The target is a DUF3298 domain-containing protein from Clostridia.

Target sequence: MRTYQMNGKPEILEFTNYERMDEEKLFSNVYERLKENSDISIGEKQTGPSEDFYECTFSGSPFILFFDIDYGPSVYAESPEVMQELIHYFELPTNI

Starting nanobody, numbered sequentially along the chain: EVQLVESGGGLVQAGGSLRLSCVASGITLSKLYNAWYRQPPGNERDWVATILLDKKFYADSVKGRFTVSRDNAKNTLYLQMNSLEPEDTATYYCWDLKHRIWGQGTLVTVSS

Co-folded model of the target and the binder:
């Protein structure tokens, strides 16, 4: 799964939508990818007007899984180490 | 010493307003994510409001009545609560994601 970061926003990880799939489908793919890792926990869904978010951990370190109805999924992490772990994780193949 | 301290709770009549403060000491508040939760008597802790970077989110039950804000210079998270209802009666807690700590809580009682 391919990710990117905007310049000057090291705390935000975005997901490339190559196939122009529905943003809800892209989010579902991200959610299931995170759920497959036993070192990752996904908290309860919390809902805003056009957004959902989840308090998550990676090996006990916190991050946020975020969904916007218009802009799709993103991940927020304050720790650079957690961000790099997430980037690396999403680069790994899913069927090996 | 690392802690979050909530204040500003008290007894208020329905329709009234309160402003809660959460002051961090020994740490700097997360610049990413801070939240307010509340625990009604005899119930589980419920999400109320979140500030995520510069974005603000609210539970449906408080939308339009409550406003979350952060003052980085004062290392303080705020919750402005307007048009209070008896259902808002709870102990209010602040949450700092970076340090994974809760405050000790401040009690808000809304009488009819």
């Amino acid at each position: 799964m391919r990710t990117y970061q905007m310049n000057g926003k090291p705390e935000i990880l975005e997901f490339t939508n190559y196939e122009r799939m529905d943003e809800e489908k892209l989010f579902s793919n991200v959610y299931e990818r995170l759920k497959e890792n036993s070192d990752i926990s996904i908290g309860e869904k919390q809902t805003g007007p056009s957004e959902d978010f989840y308090e998550c951990t990676f090996s006990g370190s916190p991050f946020i899984l975020f969904f916007d109805i218009d802009y799709g999924p993103s991940v927020y992490a304050e720790s650079p180490e957690v961000m790099q772990e997430l980037i690396h994780y999403f680069e790994l193949p899913t069927n090996i | 010493e690392v802690q979050l301290v909530e204040s500003g709770g008290g007894l208020v009549q329905a329709g009234g307003s309160l402003r809660l403060s959460c002051v961090a000491s020994g740490i700097t508040l997360s610049k990413l994510y801070n939240a307010w939760y509340r625990q009604p008597p005899g119930n589980e802790r419920d999400w109320v409001a979140t500030i995520l970077l510069d974005k603000k989110f609210y539970a449906d039950s408080v939308k339009g009545r409550f406003t979350v804000s952060r003052d980085n210079a004062k290392n303080t998270l705020y919750l402005q609560m307007n048009s209070l209802e008896p259902e808002d009666t709870a102990t209010y807690y602040c949450w700092d994601l970076k340090h994974r700590i809760w405050g000790q809580g401040t009690l808000v009682t809304v009488s009819s």

Every structure and effect on binding described here comes from a computational prediction, and none has been measured.

## Valine at 52

What does L52V, a shorter side chain in the nanobody's CDR2, do? Predicted binding is weaker. Leu52 rests against the target's Phe66 and Tyr76, while the valine candidate cannot be placed reliably. Valine may be too short to reach those rings.

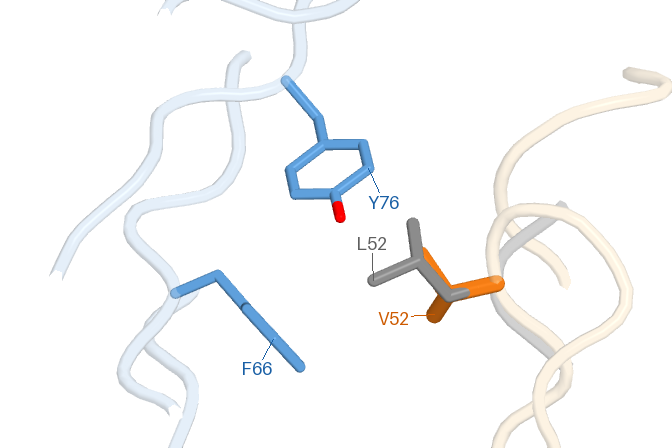
L52V laid onto the earlier pose, with the old side chain gray, the new one orange and target Phe66 and Tyr76 blue. Throughout, dashed lines are the polar contacts of just the one model drawn; the text counts only contacts that most of the models share.

## Tyrosine at 100

Does R100Y, trading a charge for a ring in CDR3, make a difference? The prediction hardly moves, and the edit is not kept. Arginine only grazes the target's Thr57 and Gly60. Tyrosine leans on target Pro62 instead, apparently for little net gain.

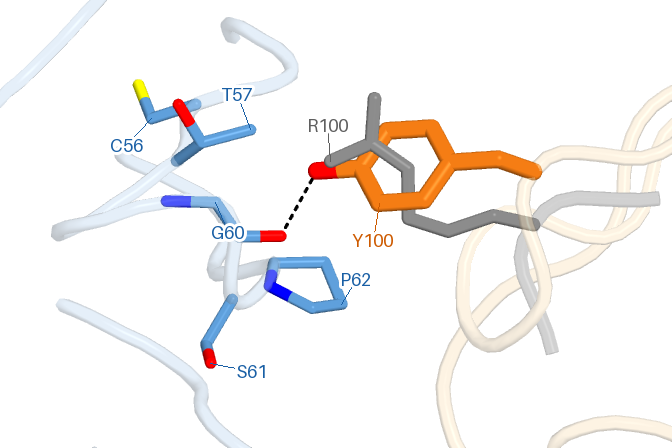
R100Y near target Thr57, Gly60 and Pro62.

## Asparagine at 30

Can S30N swap one polar group for another in CDR1? The candidate comes out behind in the prediction. Serine hydrogen-bonds to the target's Glu78. Asparagine could do so in principle, but no dependable pose emerges, perhaps because its longer amide fits the spacing poorly.

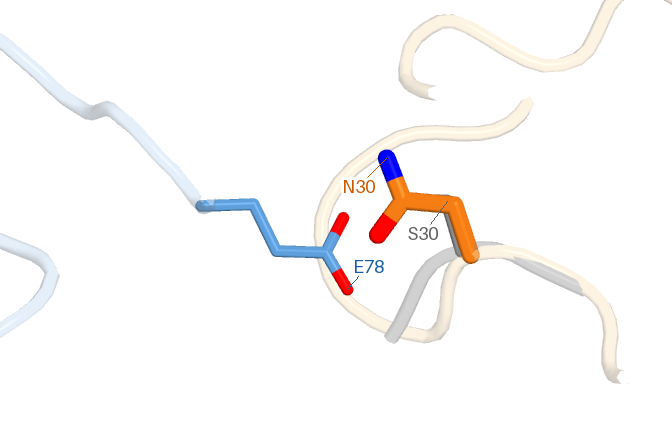
S30N overlaid on the earlier pose beside target Glu78.

## Proline at 33

What follows from Y33P, also in CDR1? The modelled interface deteriorates, and the pose becomes uncertain. Tyr33 lies against the target's Phe53, Glu55 and Ile64 and hydrogen-bonds to that glutamate. Proline offers neither an aromatic face nor a hydroxyl, and it may distort the backbone too.

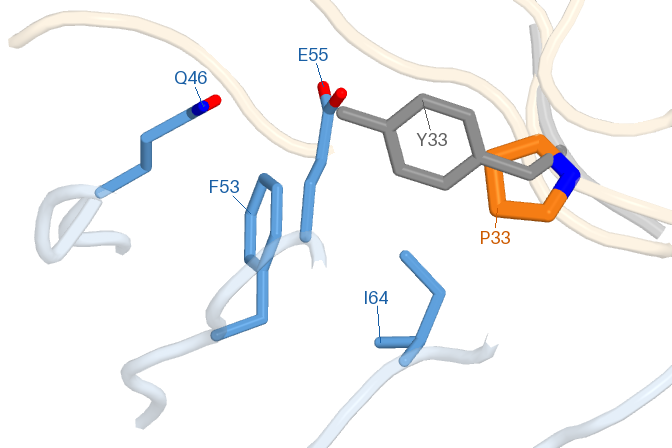
Y33P set on the earlier pose among target Phe53, Glu55 and Ile64.

## Isoleucine at 52

How about L52I, which preserves leucine's size? The modelled interaction gets weaker. No convincing arrangement replaces leucine's packing against target Phe66 and Tyr76. Length alone therefore cannot explain this position: isoleucine and valine both branch next to the backbone, which suggests that shape matters.

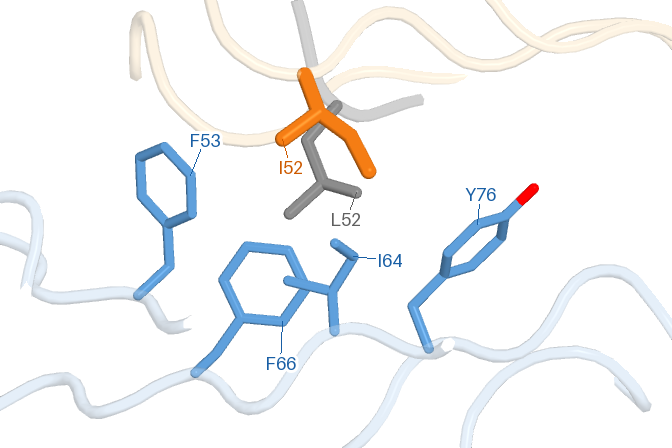
L52I beside target Phe66 and Tyr76.

## Phenylalanine at 97

Is there room in CDR3 for L97F? The modelled interface improves greatly, and this candidate replaces the start as the working design. Leucine touches the target's Pro62 and Ile64. Phenylalanine keeps both and also reaches target Glu55 and Cys56, so its broad ring probably covers strand surface that leucine leaves open.

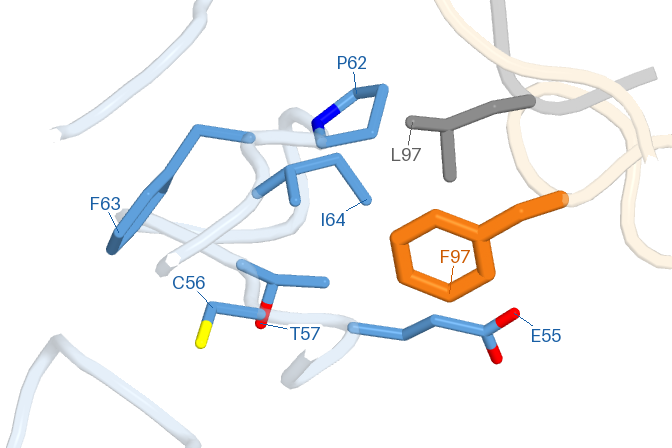
L97F with target Glu55, Cys56, Pro62 and Ile64.

## Arginine at 31

Does the kind of positive charge matter in K31R? The edit is predicted to be tolerated, with no clear gain, so lysine stays. Lys31 makes a backbone hydrogen bond to target Glu78, which arginine merely brushes. The binder's Leu52 also loses contact with target Ile64. The contacts do not explain why these losses cost so little.

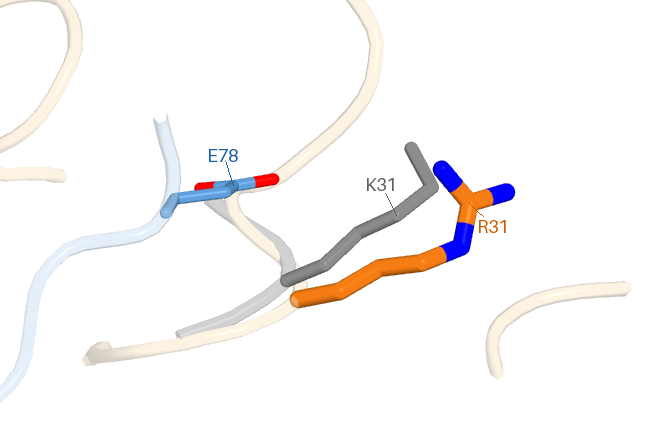
K31R next to target Glu78.

## Isoleucine at 32

What happens when L32I moves a single methyl branch in CDR1? Predicted binding is much weaker. Leu32 nestles against the target's Tyr76, Ala77 and Glu78, whereas the isoleucine candidate finds no reliable pose. Since the two are equal in size and similarly hydrophobic, a close steric fit is the likely reason.

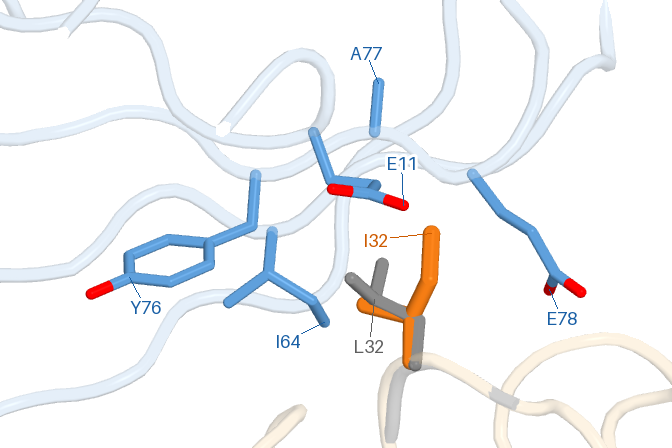
L32I superimposed on the earlier pose by target Tyr76, Ala77 and Glu78.

## Leucine at 57

And if F57L takes a ring out of CDR2? The candidate comes out far ahead in the prediction, and F57L joins L97F in the working design. Leucine meets the same target residues as phenylalanine: Glu51, Phe53 and Phe66. The new contact is elsewhere, between the binder's Lys55 and target Phe66. The smaller side chain may let the loop settle more snugly.

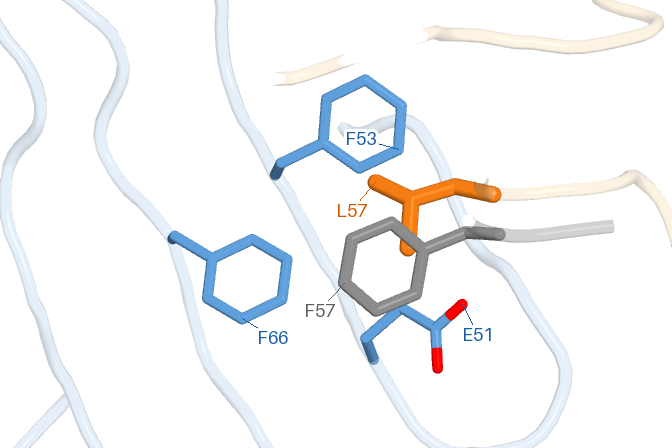
F57L among target Glu51, Phe53 and Phe66.

## Arginine at 98

Can arginine stand in for lysine in CDR3, as K98R? The edit is predicted to be severely damaging. Lys98 lies along target Pro62 and forms a salt bridge with target Glu78. Arginine keeps the charge, yet the complex is no longer well defined, possibly because its wide, flat tip does not fit there.

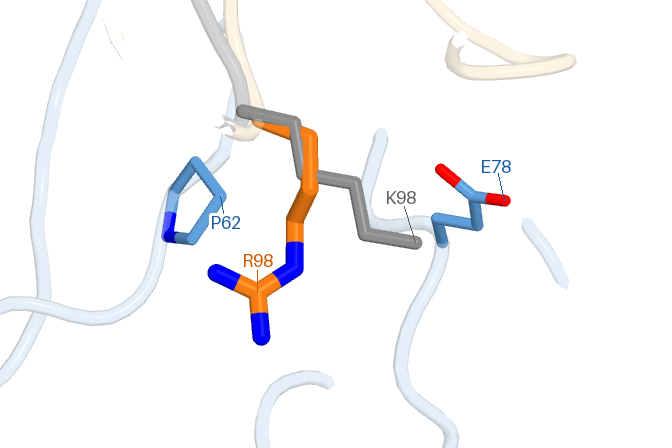
K98R placed on the earlier pose near target Pro62 and Glu78.

## Proline at 53

How does CDR2 respond to L53P? The modelled interaction gets much weaker. Leu53 contacts the target's Ile12 and Tyr76, and with proline the binder has no trustworthy placement. Both the shorter hydrophobic reach and the constrained backbone could contribute.

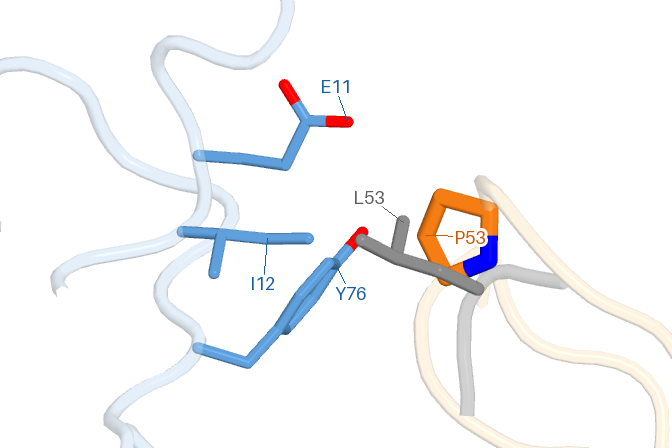
L53P with target Glu11, Ile12 and Tyr76.

## Phenylalanine at 33

What is a hydroxyl worth, when Y33F removes nothing else? The modelled interface deteriorates sharply. A ring remains available for target Phe53 and Ile64, but tyrosine's hydrogen bond to target Glu55 cannot form, and the pose is uncertain. This points to the hydroxyl as an important anchor.

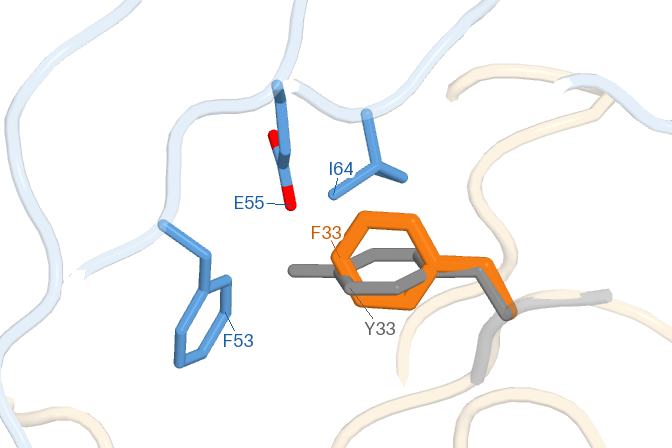
Y33F overlaid on the earlier pose with target Phe53, Glu55 and Ile64.

## Isoleucine at 98

Would the hydrophobic edit K98I suit CDR3? It falls far behind in the prediction, without a settled pose. Isoleucine might cover target Pro62, but it cannot replace lysine's salt bridge to target Glu78. Together with K98R, this suggests that the site needs both a charge and a slender shape.

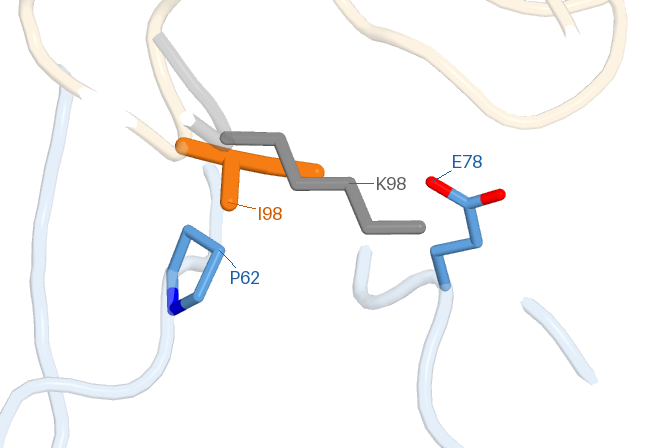
K98I laid onto the earlier pose beside target Pro62 and Glu78.

## Lysine at 33

What does a positive charge bring in Y33K? Predicted binding is far weaker. Lysine could conceivably pair with target Glu55, but no credible complex appears, and it has no ring to lay against target Phe53 and Ile64. All three replacements are consistent with a need for ring and hydroxyl together.

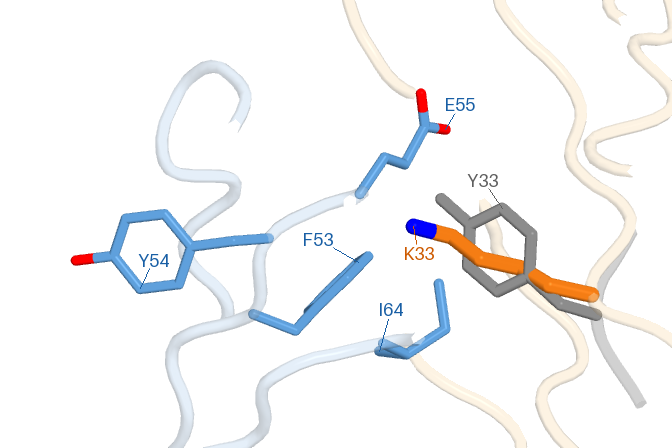
Y33K set on the earlier pose near target Phe53, Glu55 and Ile64.

## Leucine at 100

How does R100L fare? The modelled interaction gets weaker. In the current working design, Arg100 hydrogen-bonds to the backbone of target Gly60, which leucine only skims. Losing that bond seems to outweigh a hydrogen bond gained between the binder's Tyr37 and target Glu55. The neutral R100Y result came in a design where arginine lacked this bond.

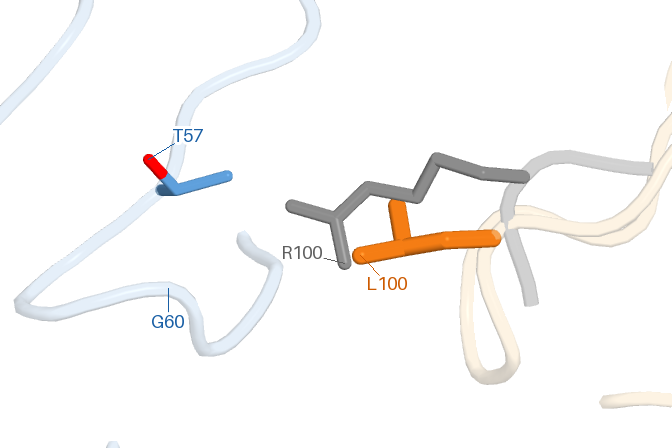
R100L near target Thr57 and Gly60.

## Lysine at 95

What comes of W95K, putting a charge in place of a large CDR3 ring? The edit is predicted to be highly damaging. Tryptophan both presses against target Glu55 and hydrogen-bonds to it. Lysine forms a salt bridge there instead, while the binder's Tyr37 gains a hydrogen bond to the same glutamate and its Phe97 reaches target Phe63. These additions apparently cannot make up for the rigid ring's packing.

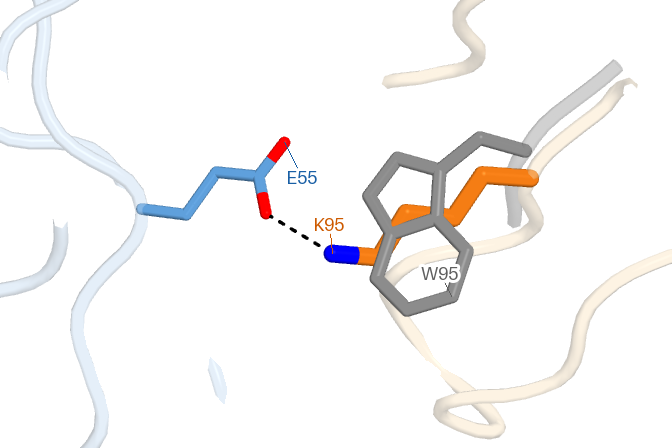
W95K beside target Glu55.

## Serine at 31

Does shrinking a CDR1 side chain with K31S change anything? Predicted binding stays about level, and the edit is not carried forward. Serine retains lysine's backbone hydrogen bond to target Glu78 and adds one through its hydroxyl. As arginine is also tolerated, the side chain here seems to matter little.

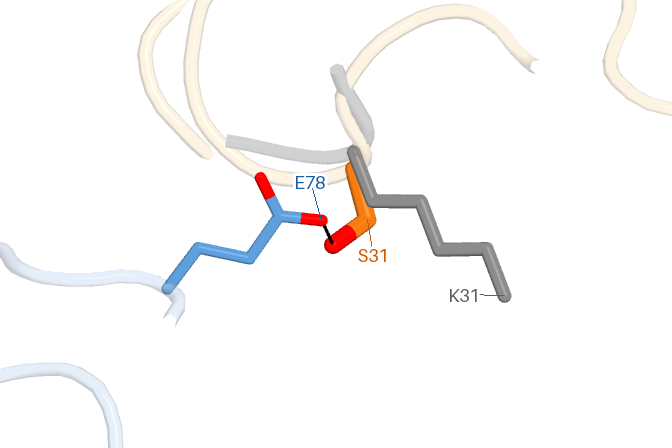
K31S next to target Glu78.

## What the target asks of a binder

The best design overall carries L97F and F57L, and its predicted binding is much stronger than that of the start.

Final sequence: EVQLVESGGGLVQAGGSLRLSCVASGITLSKLYNAWYRQPPGNERDWVATILLDKKLYADSVKGRFTVSRDNAKNTLYLQMNSLEPEDTATYYCWDFKHRIWGQGTLVTVSS

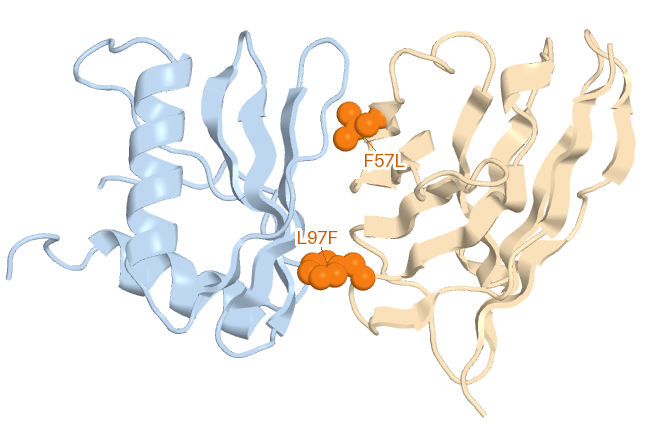
The whole final complex, with the target pale blue, the binder pale orange and the side chains from F57L and L97F as orange spheres.

The predictions favor aromatic side chains around the target's Glu55. The binder's Tyr33 and Trp95 each combine packing with a hydrogen bond to it, and Phe97 extends the coverage to target Cys56, Pro62 and Ile64. Across the target's Phe53, Phe66 and Tyr76, leucine is the preferred residue among those tried at binder positions 32, 52, 53 and 57. At the target's Glu78, the predictions favor a small hydrogen-bond donor, Ser30, and a salt bridge from Lys98. The binder's Arg100 is worth keeping once it reaches the backbone of target Gly60, while position 31 accepts varied polar side chains.

The modelled results argue against branching next to the backbone at binder positions 32 and 52, proline at 33 or 53, and removing the hydroxyl of Tyr33. They also discourage trading the rings at 33 and 95 for lysine, even beside a glutamate. Chemical similarity is no guarantee, since L32I, Y33F and K98R all look conservative and all sharply weaken predicted binding.